Minibinder design against a Chlamydiota OmpA-like domain-containing protein

The starting design was a helical minibinder of 64 residues, modelled against strands and neighbouring loops of an OmpA-like domain-containing protein from a Chlamydiota bacterium.

Starting design: QRLRRRLREFYRRLRRRYRRNDRFQKLFDKYSELLDNPSGGGSEEVYREVLEEFYAFLFEFFDA

Target: MILVLLLTLLTTSCQRHSQWQYHHINEKTANATRVLYRSTDPVQGIDVEMIEADGQLATYLQVHSQPLLPSHEDPQKTEVKIYTTHGEKTFLAHYHLGEQRVRLSEVLQAELISVLKEGNPVTLELVGYRETIDPSHFQKVFQRSNQKAPSAFNRIRLY

A model of the two together, with the target as the first chain:
């Protein structure tokens, strides 16, 4: 085998913790970290992706079957329901990179991270999709990402 | 202005490295008018949004 399957981005530095994973892109033109929750349900599950780059943290939801239905209020957004130990809330989230991915507002991002850092489960719901997120290992994985790119995560101050 | 300069440098390096990659070419084509124009023309918010899209694209690309 001349080629070693060249899984170059995720070769040996990717460590799998439950469903929470830490990834790092370290190229000359790109230095970014990602904390990824990958659903075990490829049809109705929801993946969560937190990307820190250039001092900014952004959180995305990704689905894998049908396009997300636009909200009645804004065709460039979809409704996201979140269920936490603090109750149920509904937000609008912007489509990003197509119709199966949305970027969370700063308020929803902060609440999601806060609840998961406390060790509490979170349920996310989009029309046609539902994911109950296990908080196990999130704090450890999130701290590791924070140490790699401390300025971005320090600015969030999730206390 | 600083974010515009950083984004343009990032874009140029990606374009050089992945110039023969069809998925990257679609991303570059989407923003070529904004990023290849030396006079600029976008707001700081627009450049930030484009940069976020590039990083999200990179992670998705390397996942595949």
């Amino acid at each position: 085998m001349i080629l070693v399957l060249l899984l170059t981005l995720l070769t040996t530095s990717c460590q799998r913790h439950s469903q929470w994973q830490y990834h790092h892109i370290n190229e000359k033109t790109a230095n970014a970290t990602r904390v990824l929750y990958r659903s075990t349900d490829p049809v109705q599950g929801i993946d969560v992706e937190m990307i820190e780059a250039d001092g900014q943290l952004a959180t995305y939801l990704q689905v894998h079957s049908q396009p997300l239905l636009p909200s009645h209020e804004d065709p460039q957004k979809t409704e996201v329901k979140i269920y936490t130990t603090h109750g149920e809330k509904t937000f609008l989230a912007h489509y990003h990179l197509g119709e199966q991915r949305v970027r969370l507002s700063e308020v929803l991002q902060a609440e999601l991270i806060s609840v998961l850092k406390e060790g509490n489960p979170v349920t996310l719901e989009l029309v046609g999709y539902r994911e109950t997120i296990d908080p196990s290992h999130f704090q450890k994985v999130f701290q590791r990402s924070n140490q790699k790119a401390p300025s971005a995560f320090n600015r969030i101050r999730l206390y | 202005q600083r974010l515009r300069r950083r984004l343009r440098e990032f874009y140029r390096r990606l374009r050089r490295r992945y110039r023969r990659n069809d998925r990257f070419q679609k991303l570059f084509d989407k923003y070529s008018e904004l990023l290849d124009n030396p006079s600029g023309g976008g707001s700081e918010e627009v450049y930030r949004e484009v940069l976020e899209e590039f990083y999200a694209f990179l992670f998705e690309f390397f996942d595949a």

Its fourth helix made most of the contacts. Phe59 lay on the target's His23, Ile25, Ala32, Thr33, Arg34 and Ile51, Tyr55 on target Ala30, Ala32 and Ala53, and Leu58 on target Ile25. Binder Glu52 formed a salt bridge with target Arg103, as did binder Asp63 with target Arg34 and Arg38. From the first helix, Arg6, Phe10 and Arg17 reached target Asp54, Ala30 and Glu27, respectively.

All structures and outcomes here were computed, and binding was never measured. Each variant was built on and compared with the best design so far, called the template.

1. E52F was predicted to stabilize the complex. In the fourth helix, the glutamate's salt bridge to target Arg103 gave way to a ring resting on target Ile51, Ala53, Gln56 and Ala58. Covering this largely nonpolar patch was probably worth more than an exposed charge pair. Binder Glu53 also gained a hydrogen bond to target His96. This variant became the template.

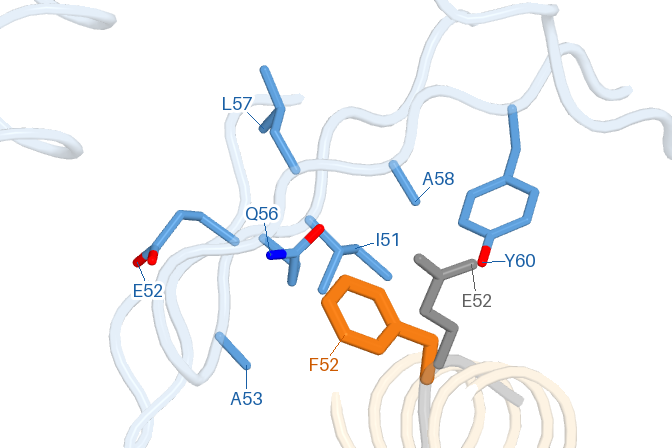
E52F near target Ile51, Ala53, Gln56 and Ala58, with the old side chain in gray, the new one in orange and target residues in blue. Only one of the repeated predictions is pictured each time, with dashes for its possible hydrogen bonds; only those that persist from model to model count as bonds in the text.

2. R17M with L58E was predicted to be harmful. In the template, binder Arg17 hydrogen-bonded to the backbone of target Arg157 and lay against Tyr159, whereas methionine found no lasting partner. Glu58 still touched target Ile25 but lost Leu158 and brought a negative charge close to target Glu27. Either change could have been responsible.

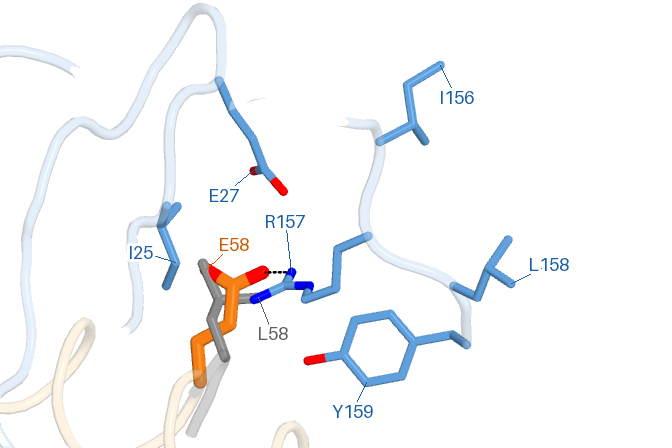
L58E with target Ile25, Glu27 and Leu158.

3. Together, R6K, R13Q, F52I and F62N were predicted to destabilize the complex. Lys6 kept the salt bridge to target Asp54, and Gln13 switched its hydrogen bond from target Thr29 to Glu27. Ile52 lost target Ile51, Ala53 and Ala58, touching Gln56 and Tyr60, while Asn62 gave up the phenylalanine's contacts with target His23, Ile25, Phe153 and Ile156. Reduced nonpolar coverage was a plausible cause.

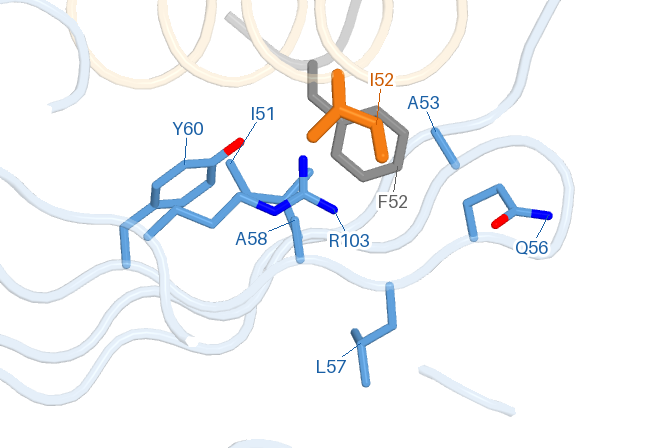
F52I with target Ile51, Ala53, Gln56 and Tyr60.

4. L58R was predicted to be harmless, though no improvement. Arginine stayed against target Ile25 and paired with Glu27, but the leucine's contact with target Leu158 disappeared, as did binder Phe62's with target Phe153 and Ile156. Gains and losses apparently cancelled, and the template was kept.

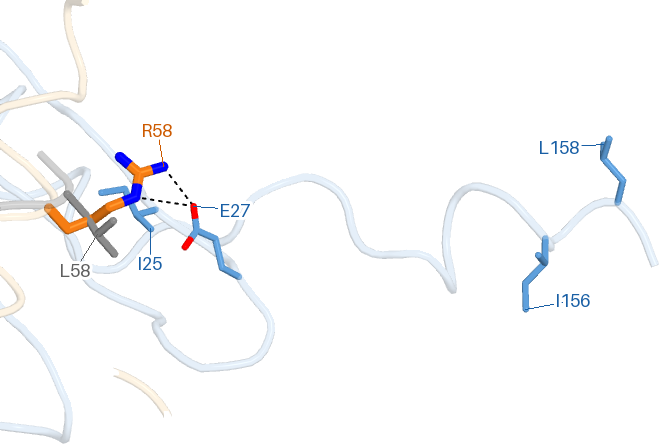
L58R beside target Ile25, Glu27 and Leu158.

5. The pair R13V and K30Q was predicted to be harmful. Binder Arg13 had hydrogen-bonded to target Thr29 and rested against it, but the short, nonpolar valine held no contact. Loop residue Lys30 had only grazed target Leu97, so less seemed to be lost with Gln30, although neither mutation was tried alone.

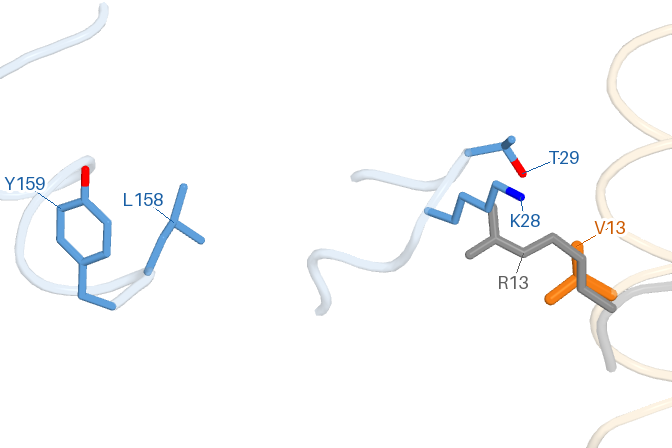
R13V near target Lys28 and Thr29.

6. K30R with F54L was predicted to be helpful. Binder Arg30 brushed target Leu97 and Gly98, little more than lysine had done, and position 54 in the fourth helix had no lasting target contact before or after. The contacts did not explain the gain. Both mutations were carried forward in the new template.

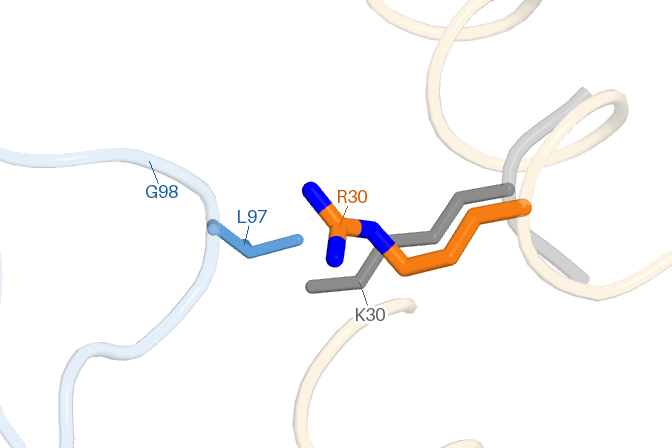
K30R next to target Leu97 and Gly98.

7. A56Q plus L58R was predicted to destabilize the complex. Where alanine had hardly met the target, Gln56 hydrogen-bonded to target Glu49 and His96 and pressed on Ile51 and Tyr60. Arg58 again paired with target Glu27, while binder Asp63 lost its salt bridge to target Arg34. Since L58R had been neutral on the previous template, the bulkier residue 56 may have disturbed the seating of the helix.

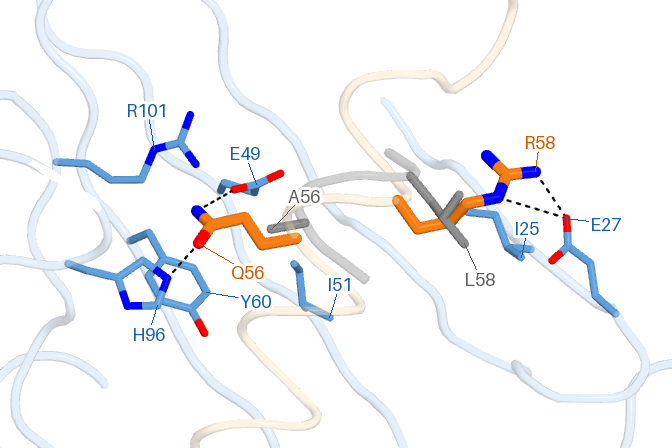
A56Q and L58R with target Glu27, Glu49, Ile51 and His96.

8. Combining L27Y, R30K, A56L and L58F was predicted to be harmful. Tyr27, in the second helix, loosened the leucine's contact with target Leu97, and Lys30 lost touch. Leu56 reached target Ile51, Tyr60, Leu97 and Arg101, while Phe58 kept Leu158 but left Ile25. As in variant 7, added contacts at position 56 came with losses elsewhere, including the hydrogen bond from binder Phe59's backbone to target Arg34.

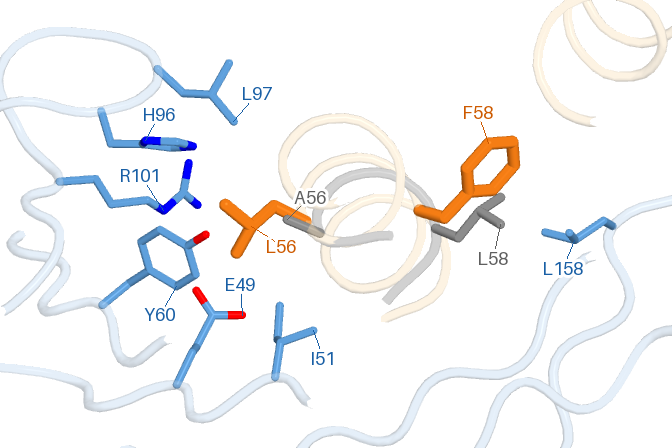
A56L and L58F with target Ile51, Tyr60, Leu97 and Leu158.

9. L58E with D63S was predicted to destabilize the complex severely. Glu58 again sat near the like-charged target Glu27. Near the binder's C-terminus, serine could not replace the aspartate's salt bridges to target Arg34 and Arg38, and merely skimmed His23. Repulsion and lost charge pairing may both have contributed.

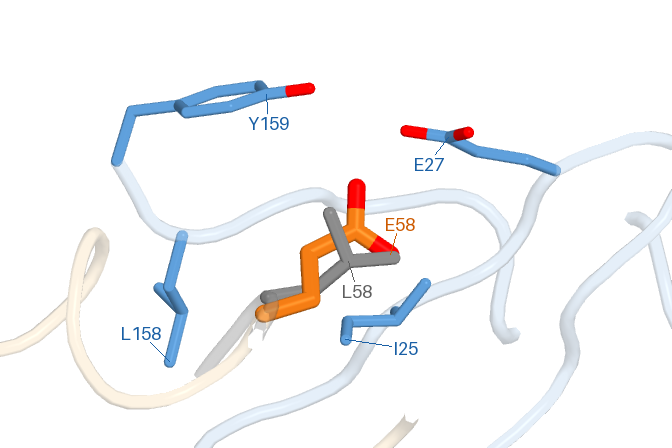
L58E among target Ile25, Glu27, Leu158 and Tyr159.

10. E9Q with D63N was predicted to be very harmful. Binder position 9 only grazed target Thr29 in either form. Asn63, similar to aspartate in shape but uncharged, made just faint contact with target Arg34 and Arg38. Together with variant 9, this suggested that the negative charge mattered here.

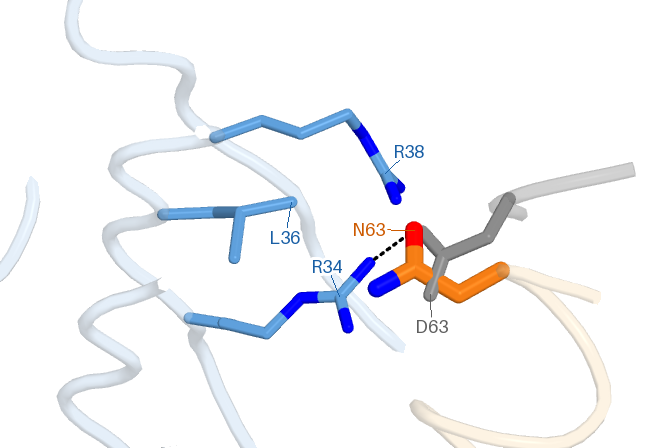
D63N facing target Arg34 and Arg38.

11. Strong destabilization was predicted for R13E with F52H. Glu13 scarcely reached target Thr29 and lost the arginine's contact with Tyr159. His52 hydrogen-bonded to the backbone of target Ala53 but no longer covered Ile51 or Ala58. A smaller, more polar ring probably suited that patch less well, though the charge reversal at position 13 could have shared the blame.

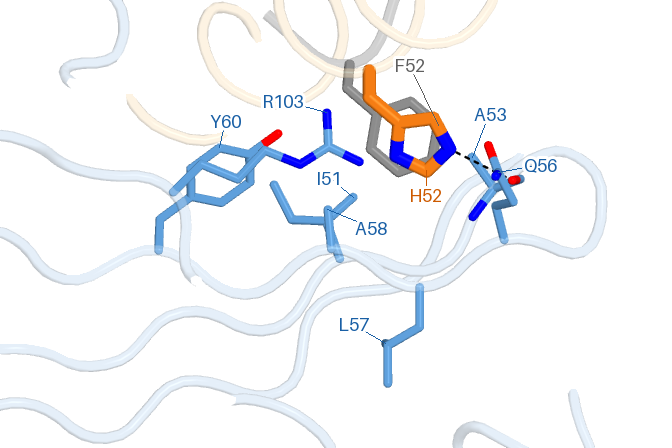
F52H with target Ile51, Ala53, Gln56 and Ala58.

12. R13I, R30Q, F52A and D63E were jointly predicted to be highly harmful. The binder could not be placed reliably, so the new contacts were unknown. The mutations removed the ring covering target Ile51 and Ala53, lengthened the acid facing target Arg34 and Arg38, and replaced arginines near target Thr29 and Leu97.

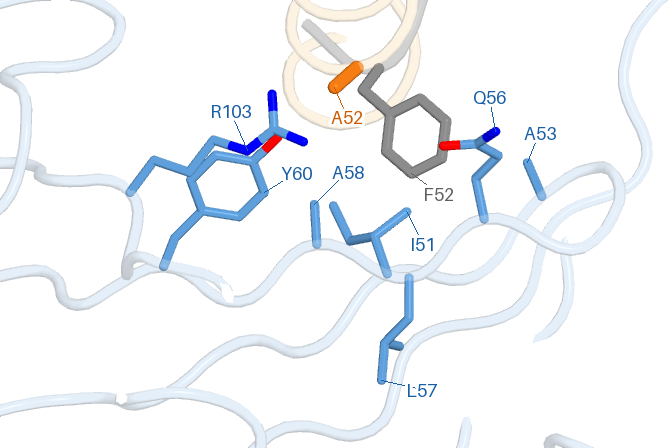
F52A with target Ile51, Ala53 and Ala58.

13. F10Y with E60D was predicted to destabilize the complex greatly. Tyr10 retained the phenylalanine's contact with target Ala30 but not Tyr159. Asp60 formed a salt bridge with target Arg34, which glutamate had only brushed, but also approached the negative target Glu49. The binder shifted, perhaps because of that repulsion or the added hydroxyl.

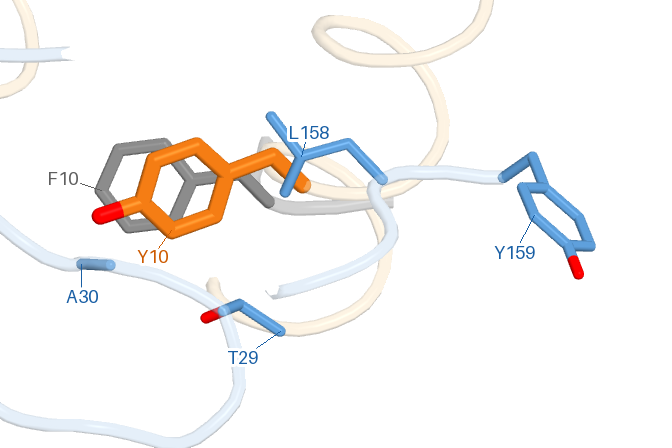
F10Y near target Thr29, Ala30 and Tyr159.

14. The set F10L, G41P, E53D and F62M was predicted to be very harmful. Leu10 made only slight contact with target Thr29 and Ala30, and Met62 kept Ile25 but lost the ring's contacts with target His23, Phe153 and Asn154. Loop residue Pro41 stayed clear of the target, and Asp53 preserved the contacts with target His96 and Leu97. The lost aromatic packing was the most visible explanation.

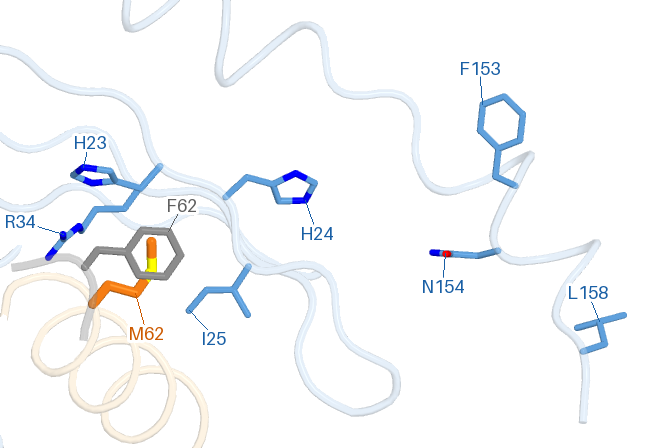
F62M with target His23, Ile25, Phe153 and Asn154.

15. F62M alone was predicted to be harmful, though less so than variant 14, implying that the other mutations there had added to the damage. Methionine again touched only target Ile25. Binder Arg17 and Leu58 also lost target Tyr159 and Leu158, so in this pose the ring may have helped hold the target's C-terminal stretch against the binder.

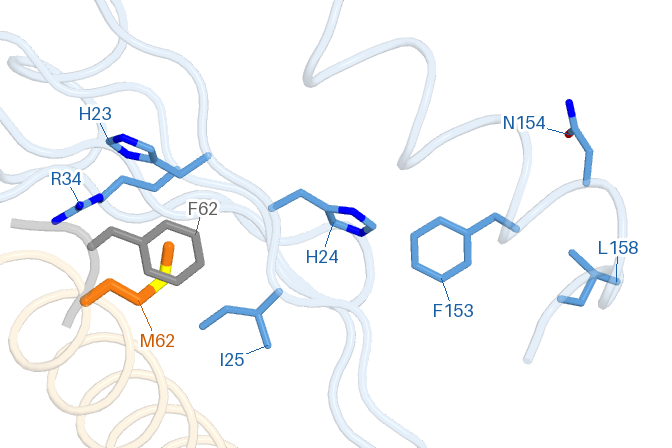
F62M beside target Ile25, Phe153 and Leu158.

16. R6Y was predicted to destabilize the complex sharply. Tyrosine lay on target Thr29 and hydrogen-bonded to its backbone, but the salt bridge to target Asp54 was gone, along with more distant contacts to target Leu158 and Tyr159. A positive charge at this position probably helped anchor the first helix.

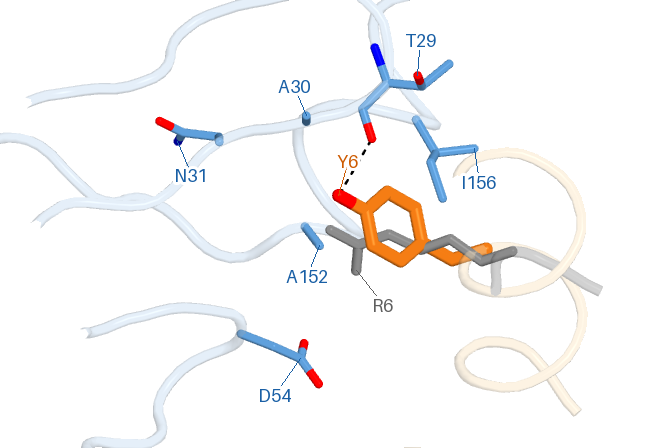
R6Y with target Thr29 and Asp54.

17. R19G, E45K, R48N and F62E together were predicted to stabilize the complex. Positions 19 and 45 had no lasting target contact before or after. Asn48 traded the arginine's salt bridge with target Asp54 for hydrogen bonds to target Gln56 and Arg103. Glu62 kept only Ile25 of the ring's partners and lay near the like-charged target Glu27. The binder shifted, its Arg30 pairing with target Glu99 and its Tyr31 hydrogen-bonding to target His96. These new contacts may have outweighed the lost ring, but no single mutation could be credited. All four entered the template.

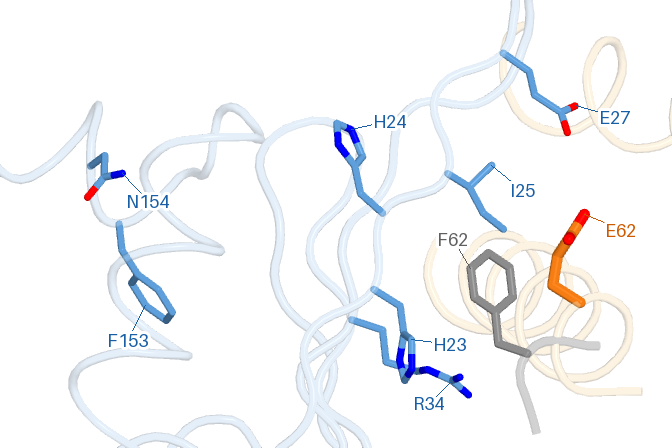
F62E with target His23, Ile25, Glu27 and Phe153.

18. F52Y was predicted to be very harmful. Tyrosine kept most of the phenylalanine's packing, apart from target Leu57, and added hydrogen bonds to the backbone of target Ala53 and Gln56. However, the binder moved, and its Arg30 and Tyr31 lost their bonds to target Glu99 and His96. Accommodating the hydroxyl apparently cost more than the new bonds returned.

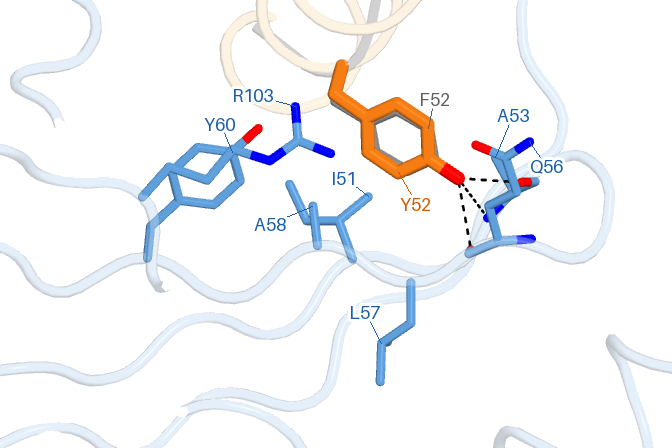
F52Y with target Ile51, Ala53, Gln56 and Leu57.

The best design overall was variant 17, carrying R19G, K30R, E45K, R48N, E52F, F54L and F62E. It was predicted to form a far more stable complex than the starting design, with a confidently modelled interface.

Final design: QRLRRRLREFYRRLRRRYGRNDRFQKLFDRYSELLDNPSGGGSEKVYNEVLFELYAFLFEFEDA

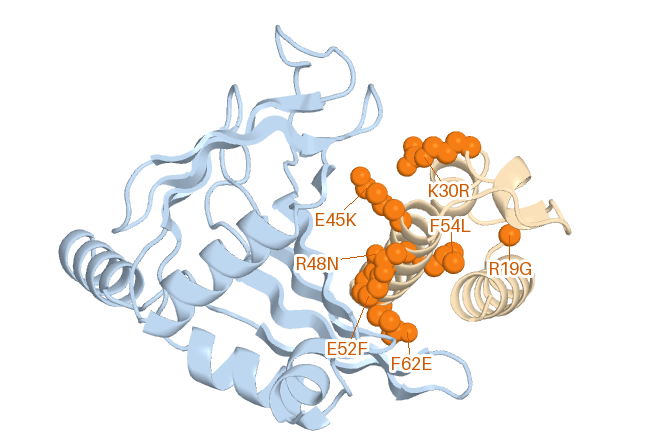
The final complex, with the target in pale blue, the binder in pale orange and side chains that differ from the start as orange spheres.

The predictions favored a nonpolar core on the binder's fourth helix. Phenylalanine at position 52, over target Ile51, Ala53 and Ala58, gave the clearest gain, and every variant replacing it fared worse. Beside it, Tyr55 and Phe59, never varied, covered the surface around target Ala32. Position 58 rested on target Ile25 and accepted leucine or arginine.

Around that core, the predictions favored complementary charges: a positive residue at binder position 6 for target Asp54, and aspartate at 63 for target Arg34 and Arg38. The best design also kept Phe10, Arg13 and Arg17 along target Ala30, Thr29 and Glu27, and used Arg30, Tyr31 and Asn48 for polar contacts with target Glu99, His96, Gln56 and Arg103, though their separate contributions were not isolated.

The predictions argued against a polar ring or smaller side chain at binder position 52 and tyrosine at 6. Less certainly, since they came with other mutations, enlarging Ala56, placing an acid at 58 and removing the charge at 63 were also disfavored. The ring at 62 was given up without a net loss only alongside other mutations and a shifted pose.